The starting design is an 84-residue helical minibinder that lays its second and third helices against a PH domain-containing protein from Streptosporangiales. The target sequence may be just one domain of that protein.

Target: MDTPGEERWLSALRDRAAGLAFPEWQPRDDDWTSLHTSFDEEGAPLTEVAVYRGHERIHFRRYTGEDLTAFWIRLVNQISE

Starting design: SREENERIVRETEAKLERLEKFYEKARKGTKKDLKDAYIEIINYIAKLLFILDNTSSEALKEFLKEYIAKFWALIIMTIALLLQ

The predicted pose of the binder on its target:
Amino acid sequence: MDTPGEERWLSALRDRAAGLAFPEWQPRDDDWTSLHTSFDEEGAPLTEVAVYRGHERIHFRRYTGEDLTAFWIRLVNQISE
Amino acid sequence: SREENERIVRETEAKLERLEKFYEKARKGTKKDLKDAYIEIINYIAKLLFILDNTSSEALKEFLKEYIAKFWALIIMTIALLLQ
Repeated sequence: MDTPGEERWLSALRDRAAGLAFPEWQPRDDDWTSLHTSFDEEGAPLTEVAVYRGHERIHFRRYTGEDLTAFWIRLVNQISE
Repeated sequence: SREENERIVRETEAKLERLEKFYEKARKGTKKDLKDAYIEIINYIAKLLFILDNTSSEALKEFLKEYIAKFWALIIMTIALLLQ
């Protein structure tokens, strides 16, 4: 049986990632975020950040290579503030 | 509670030690080892962020911010190796 907290844990990272990726986003109560981490055919990491409003994906961004590294750096700097 | 906070600190310290050792092995191992490390570090950062957002303890918040930065350093190093 999965632990009850796993989805809650991911929301803290997902929401921060979405806020950083989409500064223009004006959140509504029914918006939800996604963060998907995977690897391409060469084994390089990629991360996809999205915001959904109902069933519509209203924001989407894919981070690869140096953009992904920069994204993580900005995220941790935001946490330190 | 105080007991819960102390448990979180102990578990976080132990996890960092394990992930540092895992990273050291992974950097000389396979790309699969690096991918596994990357995912595990991300998942643990997410856990620490959740705790940070839900605690009223200022001492625990300071501890968590410090340790999140340490896990962040591991993830940056892991990404660098995966991009080689």

The binder's second helix runs from a loop and strands around target Glu42, Phe39 and Thr37 to a target helix bearing Trp9, Leu13 and Arg16. Its third helix lies along target Leu68, Thr69, Trp72 and Val76 and reaches target Pro45. All structures and outcomes here are computed, with nothing measured in a lab. Each design makes one swap in the parent, meaning the best design so far.

How would binding to the target shift if the binder took on isoleucine 75 to glutamate?

Result: It is predicted to weaken sharply. In the parent, Ile75 of the third helix rests against target Trp72. With glutamate, no reliable placement of the binder emerges, plausibly because burying a charge against an aromatic ring is costly.

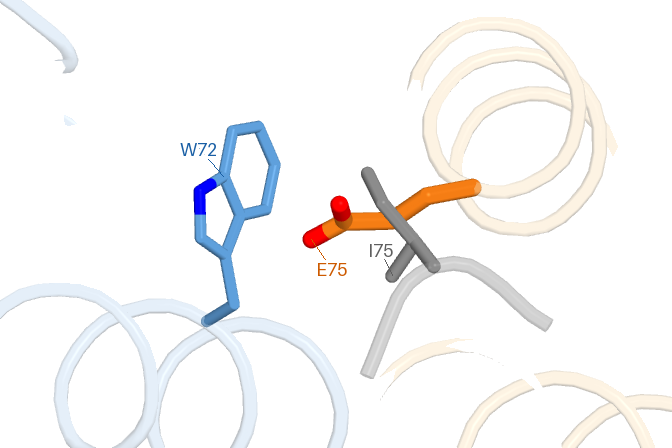
Isoleucine 75 to glutamate beside target Trp72, with the old side chain gray, the new one orange and the target blue. Throughout, dashed lines are the polar contacts of just the one model drawn; the text follows the consensus of the predictions, so the two can differ.

If aspartate 53 to leucine went into the binder, would the complex be more or less stable?

Result: Far less stable, by prediction. Binder Asp53, on the second helix, forms a salt bridge with target Arg16. Leucine has no charge to offer in its place, which may be why the modelled complex becomes uncertain.

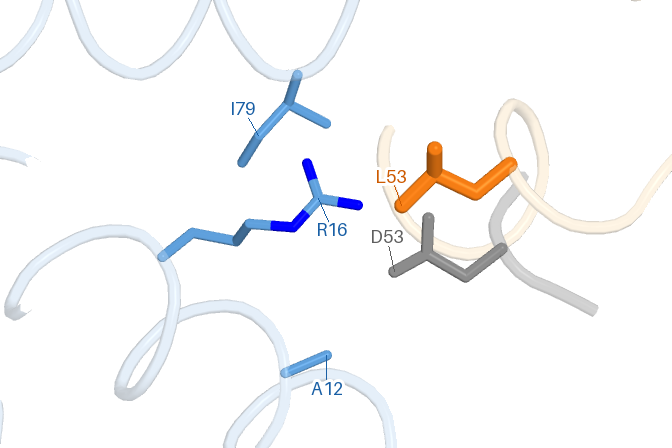
Aspartate 53 to leucine, with target Ala12, Arg16 and Ile79.

Is isoleucine 79 to valine in the binder likely to harm binding?

Result: Yes, the predicted harm is large. Binder Ile79, on the third helix, touches target Pro45 and Leu68, whereas valine reaches only Pro45. Valine is just one carbon smaller, so that extra reach appears to matter.

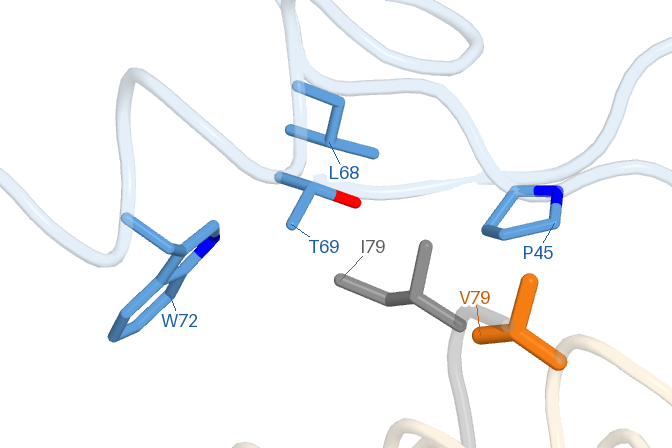
Isoleucine 79 to valine, with target Pro45, Leu68, Thr69 and Trp72.

What does lysine 35 to glutamine do to the strength of the complex?

Result: It strengthens the modelled complex, and this design becomes the parent. On the second helix, binder Lys35 lies against target Phe39 and Gly43. Glutamine keeps the Phe39 contact, and its neutral amide hydrogen-bonds to the backbone of Gly43. That bond may help, as may shedding the lysine's charge.

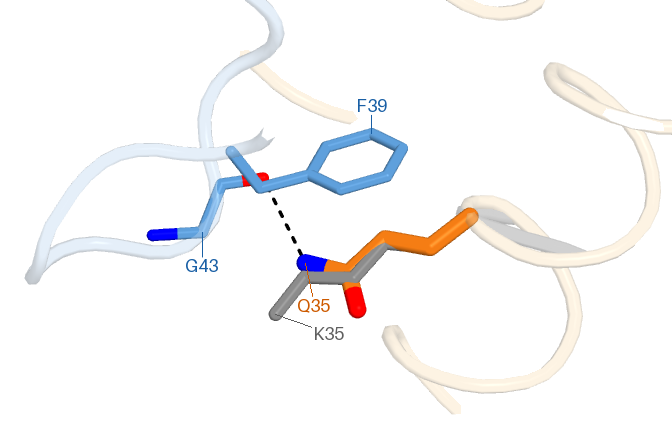
Lysine 35 to glutamine, with target Phe39 and Gly43.

How would binding shift with lysine 21 to alanine?

Result: It is expected to stay about the same, and the parent is kept. Position 21 is on the binder's first helix, where neither side chain makes lasting contact with the target. Binder Ile42 loses touch with target Thr37, at no evident cost.

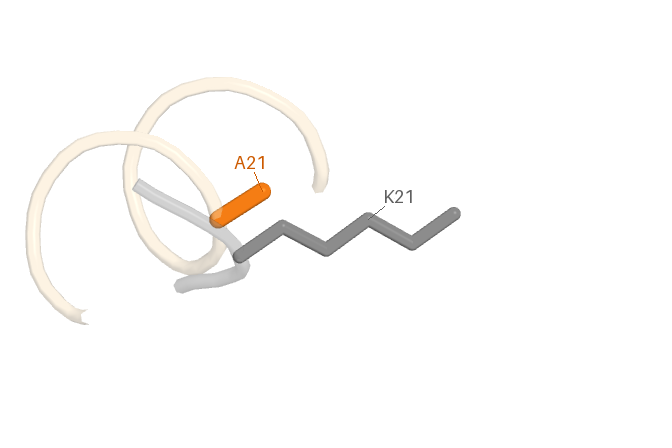
Lysine 21 to alanine, with no target residue near enough to draw.

Would leucine 49 to serine leave the complex more or less stable?

Result: Much less stable, as computed. From the second helix, binder Leu49 nestles among target Leu13, Arg16 and Ile79, while the small, polar serine only grazes the last two. Binder Ile79 also trades target Leu68 for Trp72. The likely cause of the drop is the nonpolar packing lost at position 49.

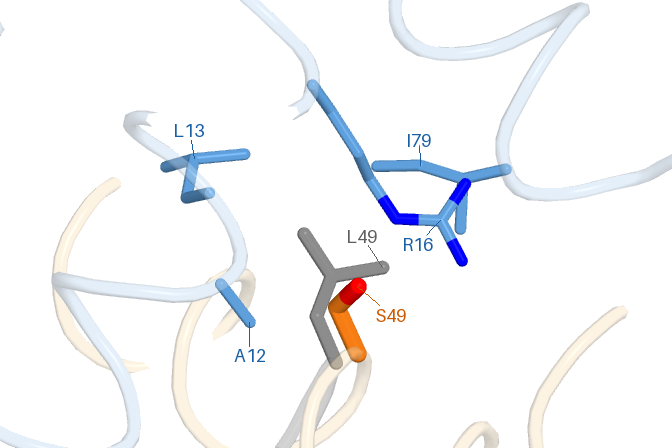
Leucine 49 to serine, with target Ala12, Leu13, Arg16 and Ile79.

Is isoleucine 76 to methionine likely to hurt binding?

Result: No, it is predicted to be neutral, so isoleucine stays. On the third helix, binder Ile76 meets target Thr69, and the longer methionine reaches target Ile73 as well. Meanwhile binder Ile79 leaves target Pro45 and Leu68 for Trp72, so gains and losses may cancel.

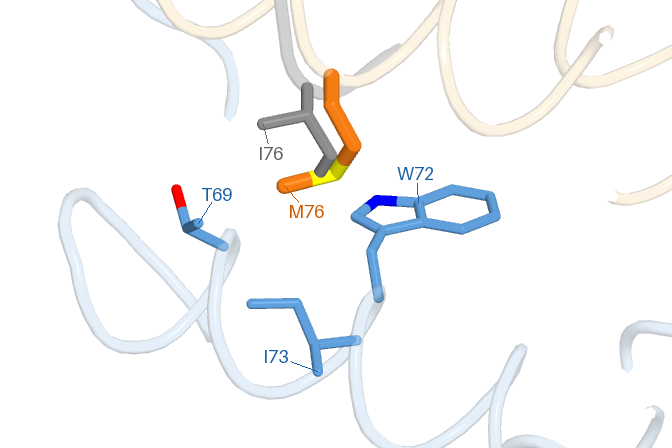
Isoleucine 76 to methionine, with target Thr69, Trp72 and Ile73.

What does leucine 82 to valine do to the strength of the complex?

Result: It weakens the predicted complex. Both side chains touch target Pro45 from the end of the third helix. Elsewhere, binder Ile42 loses target Thr37 and binder Ile79 loses target Leu68, while binder Asn43 picks up target Trp9. The shorter valine may make the binder sit a little differently.

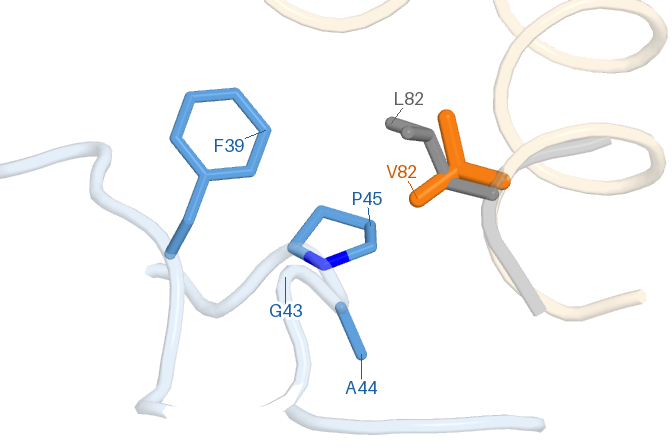
Leucine 82 to valine, with target Phe39, Gly43, Ala44 and Pro45.

How would binding change if the binder took on tyrosine 38 to phenylalanine?

Result: It is predicted to weaken greatly. Binder Tyr38, on the second helix, sets its ring against target Thr37, Phe39 and Pro45 and hydrogen-bonds to target Trp72. Phenylalanine lacks only the hydroxyl, yet the binder can no longer be placed with confidence, which suggests that the hydrogen bond helps anchor it.

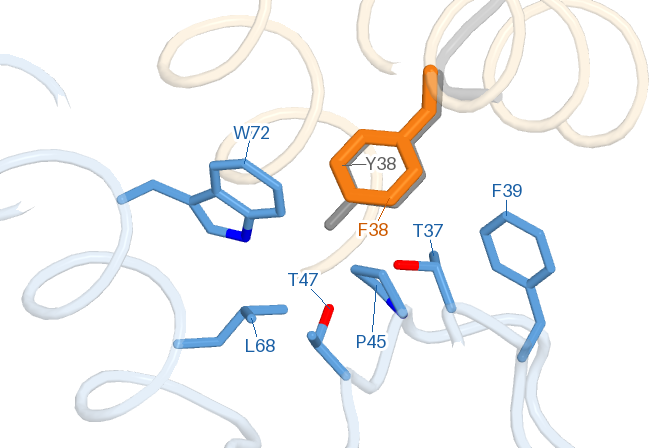
Tyrosine 38 to phenylalanine, with target Thr37, Phe39, Pro45, Thr47, Leu68 and Trp72.

If phenylalanine 50 to leucine went into the binder, would the complex be more or less stable?

Result: Less stable, in the prediction. Binder Phe50 spreads from the second helix over target Arg8 and Trp9, but leucine holds only Trp9. Binder Asn43 gains target Trp9, and binder Ile42 loses target Thr37. A broad, flat ring probably covers this stretch of target helix better.

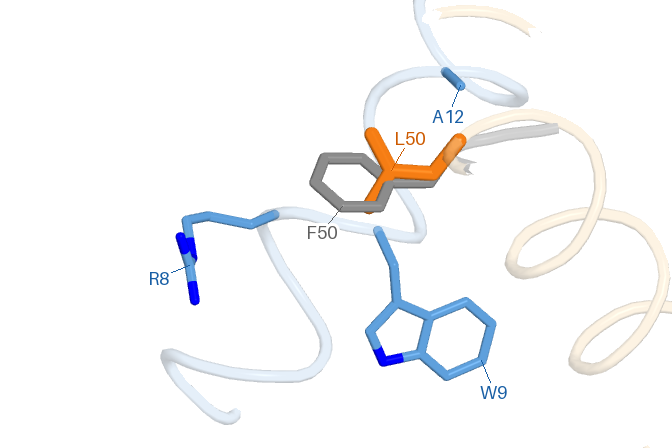
Phenylalanine 50 to leucine, with target Arg8, Trp9 and Ala12.

Is alanine 46 to isoleucine likely to harm binding?

Result: Yes, severe harm is predicted. Binder Ala46, on the second helix, tucks its methyl against target Leu10 and Leu13. Isoleucine only brushes these and target Trp9 and Trp72. Other contacts rearrange, and binder Tyr38 loses its hydrogen bond to target Trp72. The added bulk seems to push the helix out of place.

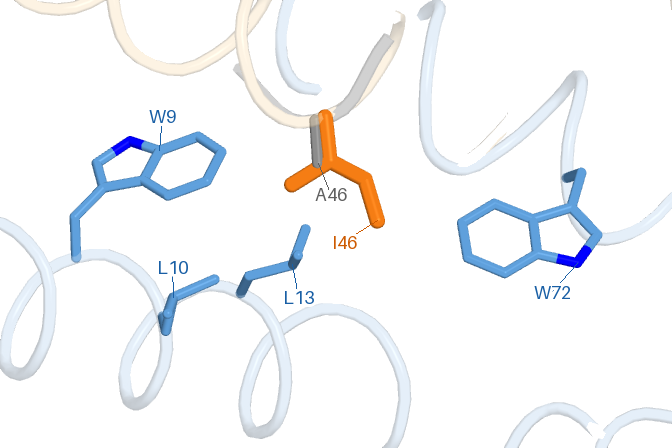
Alanine 46 to isoleucine, with the old binder laid onto the new pose beside target Trp9, Leu10, Leu13 and Trp72.

What does glutamine 35 to methionine do to the strength of the complex?

Result: It greatly weakens the modelled complex. Methionine still lies on target Phe39 but lacks glutamine's hydrogen bond to target Gly43. Farther off, binder Ile42 loses target Thr37, binder Ile68 loses target Ile79, and binder Trp72 moves from target Ile73 to Leu75 and Ile79. The penalty may owe as much to this wider shift as to the missing bond.

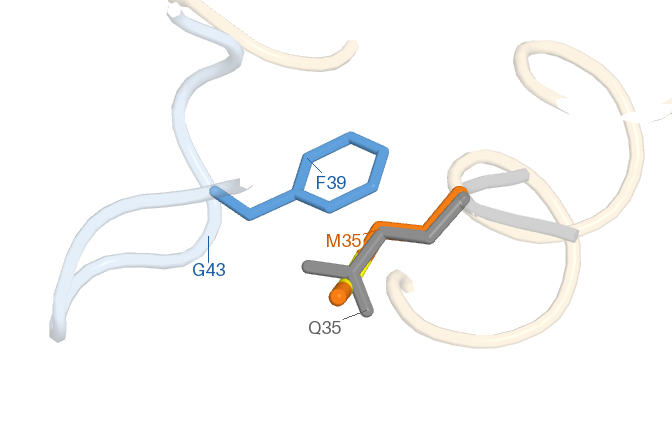
Glutamine 35 to methionine, with target Phe39 and Gly43.

How would binding shift with alanine 46 to methionine?

Result: It is expected to weaken steeply. Methionine gives up alanine's place against target Leu10 and Leu13 and meets target Trp72 instead. Binder Ile39 and Ile42 come off target Thr37, and binder Lys47 leaves target Trp9, though new contacts form elsewhere. A flexible chain suffers as the branched one does, so size is the likely problem.

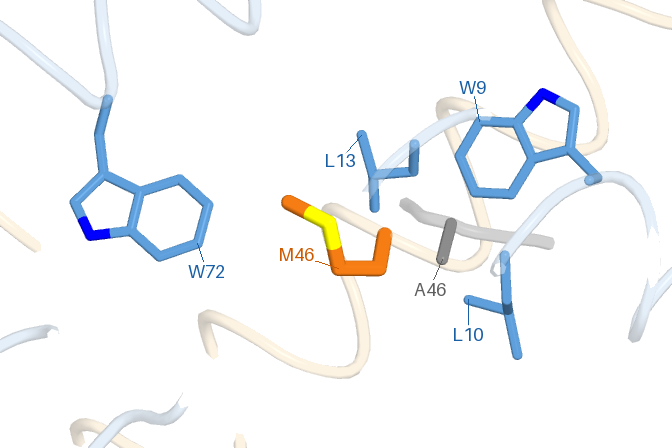
Alanine 46 to methionine, with target Trp9, Leu10, Leu13 and Trp72.

Would alanine 69 to leucine make the complex more or less stable?

Result: About equally stable, as modelled, and the parent stands. Binder Ala69, on the third helix, just skims target Val76, and leucine makes fuller contact with it. Binder Trp72 also exchanges target Ile73 for Leu75 and Ile79. There seems to be room here, but little reward for filling it.

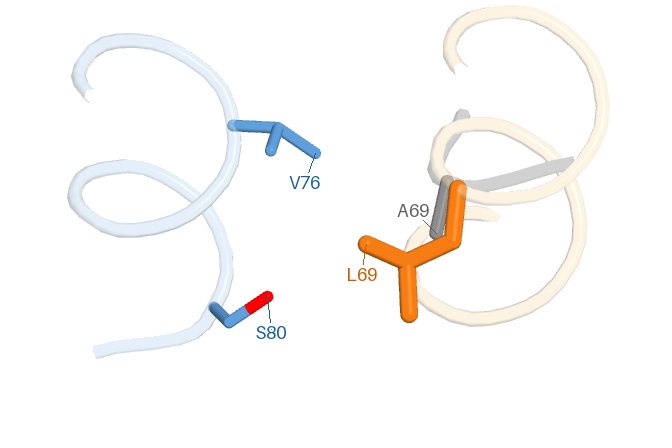
Alanine 69 to leucine, with target Val76 and Ser80.

Is isoleucine 42 to histidine likely to hurt binding?

Result: No, it is predicted to help, and His42 joins Gln35 in the new parent. On the second helix, binder Ile42 contacts target Thr37 and Trp72. Histidine keeps both, reaches target Leu13 and hydrogen-bonds to Thr37. Binder Ile45 gains target Trp72, while binder Ile39 loses target Thr37. A ring that can both pack and hydrogen-bond plausibly suits a hydroxyl set among nonpolar neighbours.

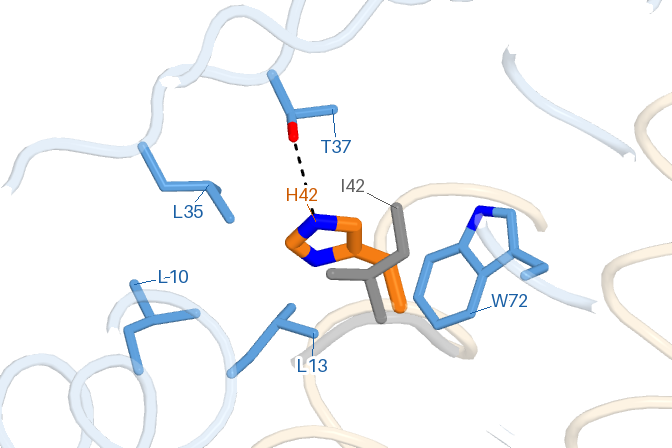
Isoleucine 42 to histidine, with target Leu10, Leu13, Leu35, Thr37 and Trp72.

What does tryptophan 72 to valine in the binder do to the strength of the complex?

Result: It strengthens the predicted complex, and the swap is carried forward. Binder Trp72, on the third helix, lies against target Trp72, Ile73 and Val76 and hydrogen-bonds to the backbone of target Trp72. Valine gives up that bond and Ile73. However, binder Ala69 now meets target Val76, binder Ile76 meets target Trp72, and binder Leu52 replaces Leu49 against target Ile79. The smaller side chain may let its neighbours settle closer.

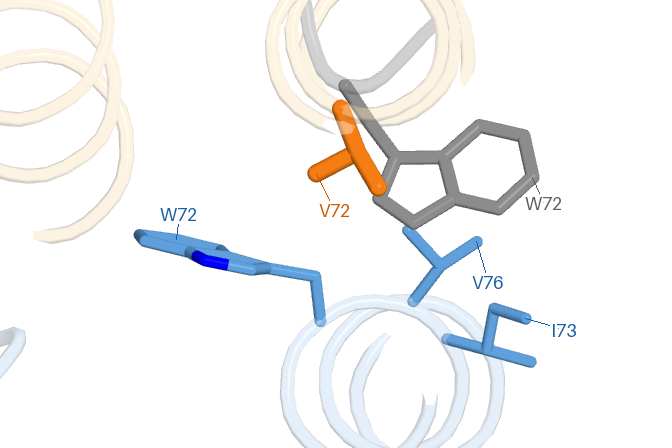
Binder tryptophan 72 to valine, with target Trp72, Ile73 and Val76.

How would binding shift if the binder took on glutamine 35 to isoleucine?

Result: No real shift is predicted, so glutamine stays. Isoleucine keeps target Phe39 but drops the hydrogen bond to target Gly43, and binder Tyr38 loses target Thr37. The bond therefore looks dispensable, at least in this parent. The contacts do not clearly explain why isoleucine is tolerated here while methionine costs the earlier parent so much.

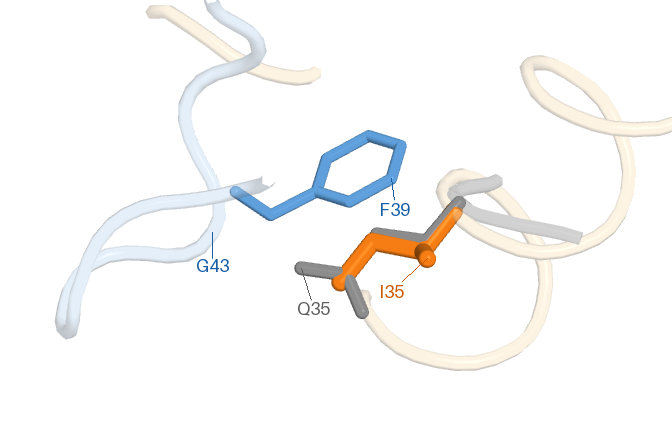
Glutamine 35 to isoleucine, with target Phe39 and Gly43.

The best design overall combines lysine 35 to glutamine, isoleucine 42 to histidine and tryptophan 72 to valine. It ranks far above the start, and its interface is predicted with confidence.

Final design: SREENERIVRETEAKLERLEKFYEKARKGTKKDLQDAYIEIHNYIAKLLFILDNTSSEALKEFLKEYIAKFVALIIMTIALLLQ

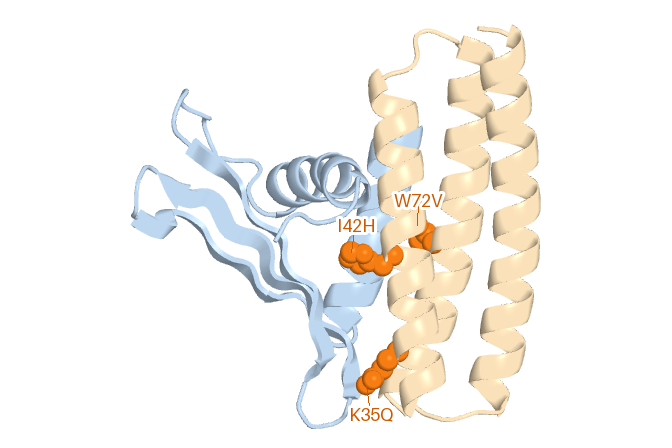
The final complex, with the target pale blue, the binder pale orange and the side chains that differ from the start as orange spheres.

Against this target, the predictions favor close nonpolar packing with a few well-placed polar groups. On the binder's second helix, that means Tyr38 hydrogen-bonded to target Trp72, His42 hydrogen-bonded to target Thr37, and Asp53 paired with target Arg16. Along the target helix bearing Trp9 and Leu13, they favor a small binder Ala46 beside a nonpolar Leu49 and an aromatic Phe50. At binder position 35, glutamine is preferred to lysine or methionine, and isoleucine matches it in the parent where it is tried.

On the binder's third helix, the predictions favor a compact valine over tryptophan at 72, a nonpolar Ile75 against target Trp72, and the full reach of binder Ile79 and Leu82 toward target Leu68 and Pro45. The swaps at binder positions 21, 69 and 76 matter little. What they disfavor in the binder is bulk at 46, a negative charge at 75, smaller side chains at 49, 50, 79 or 82, and the loss of either the hydroxyl at 38 or the acid at 53.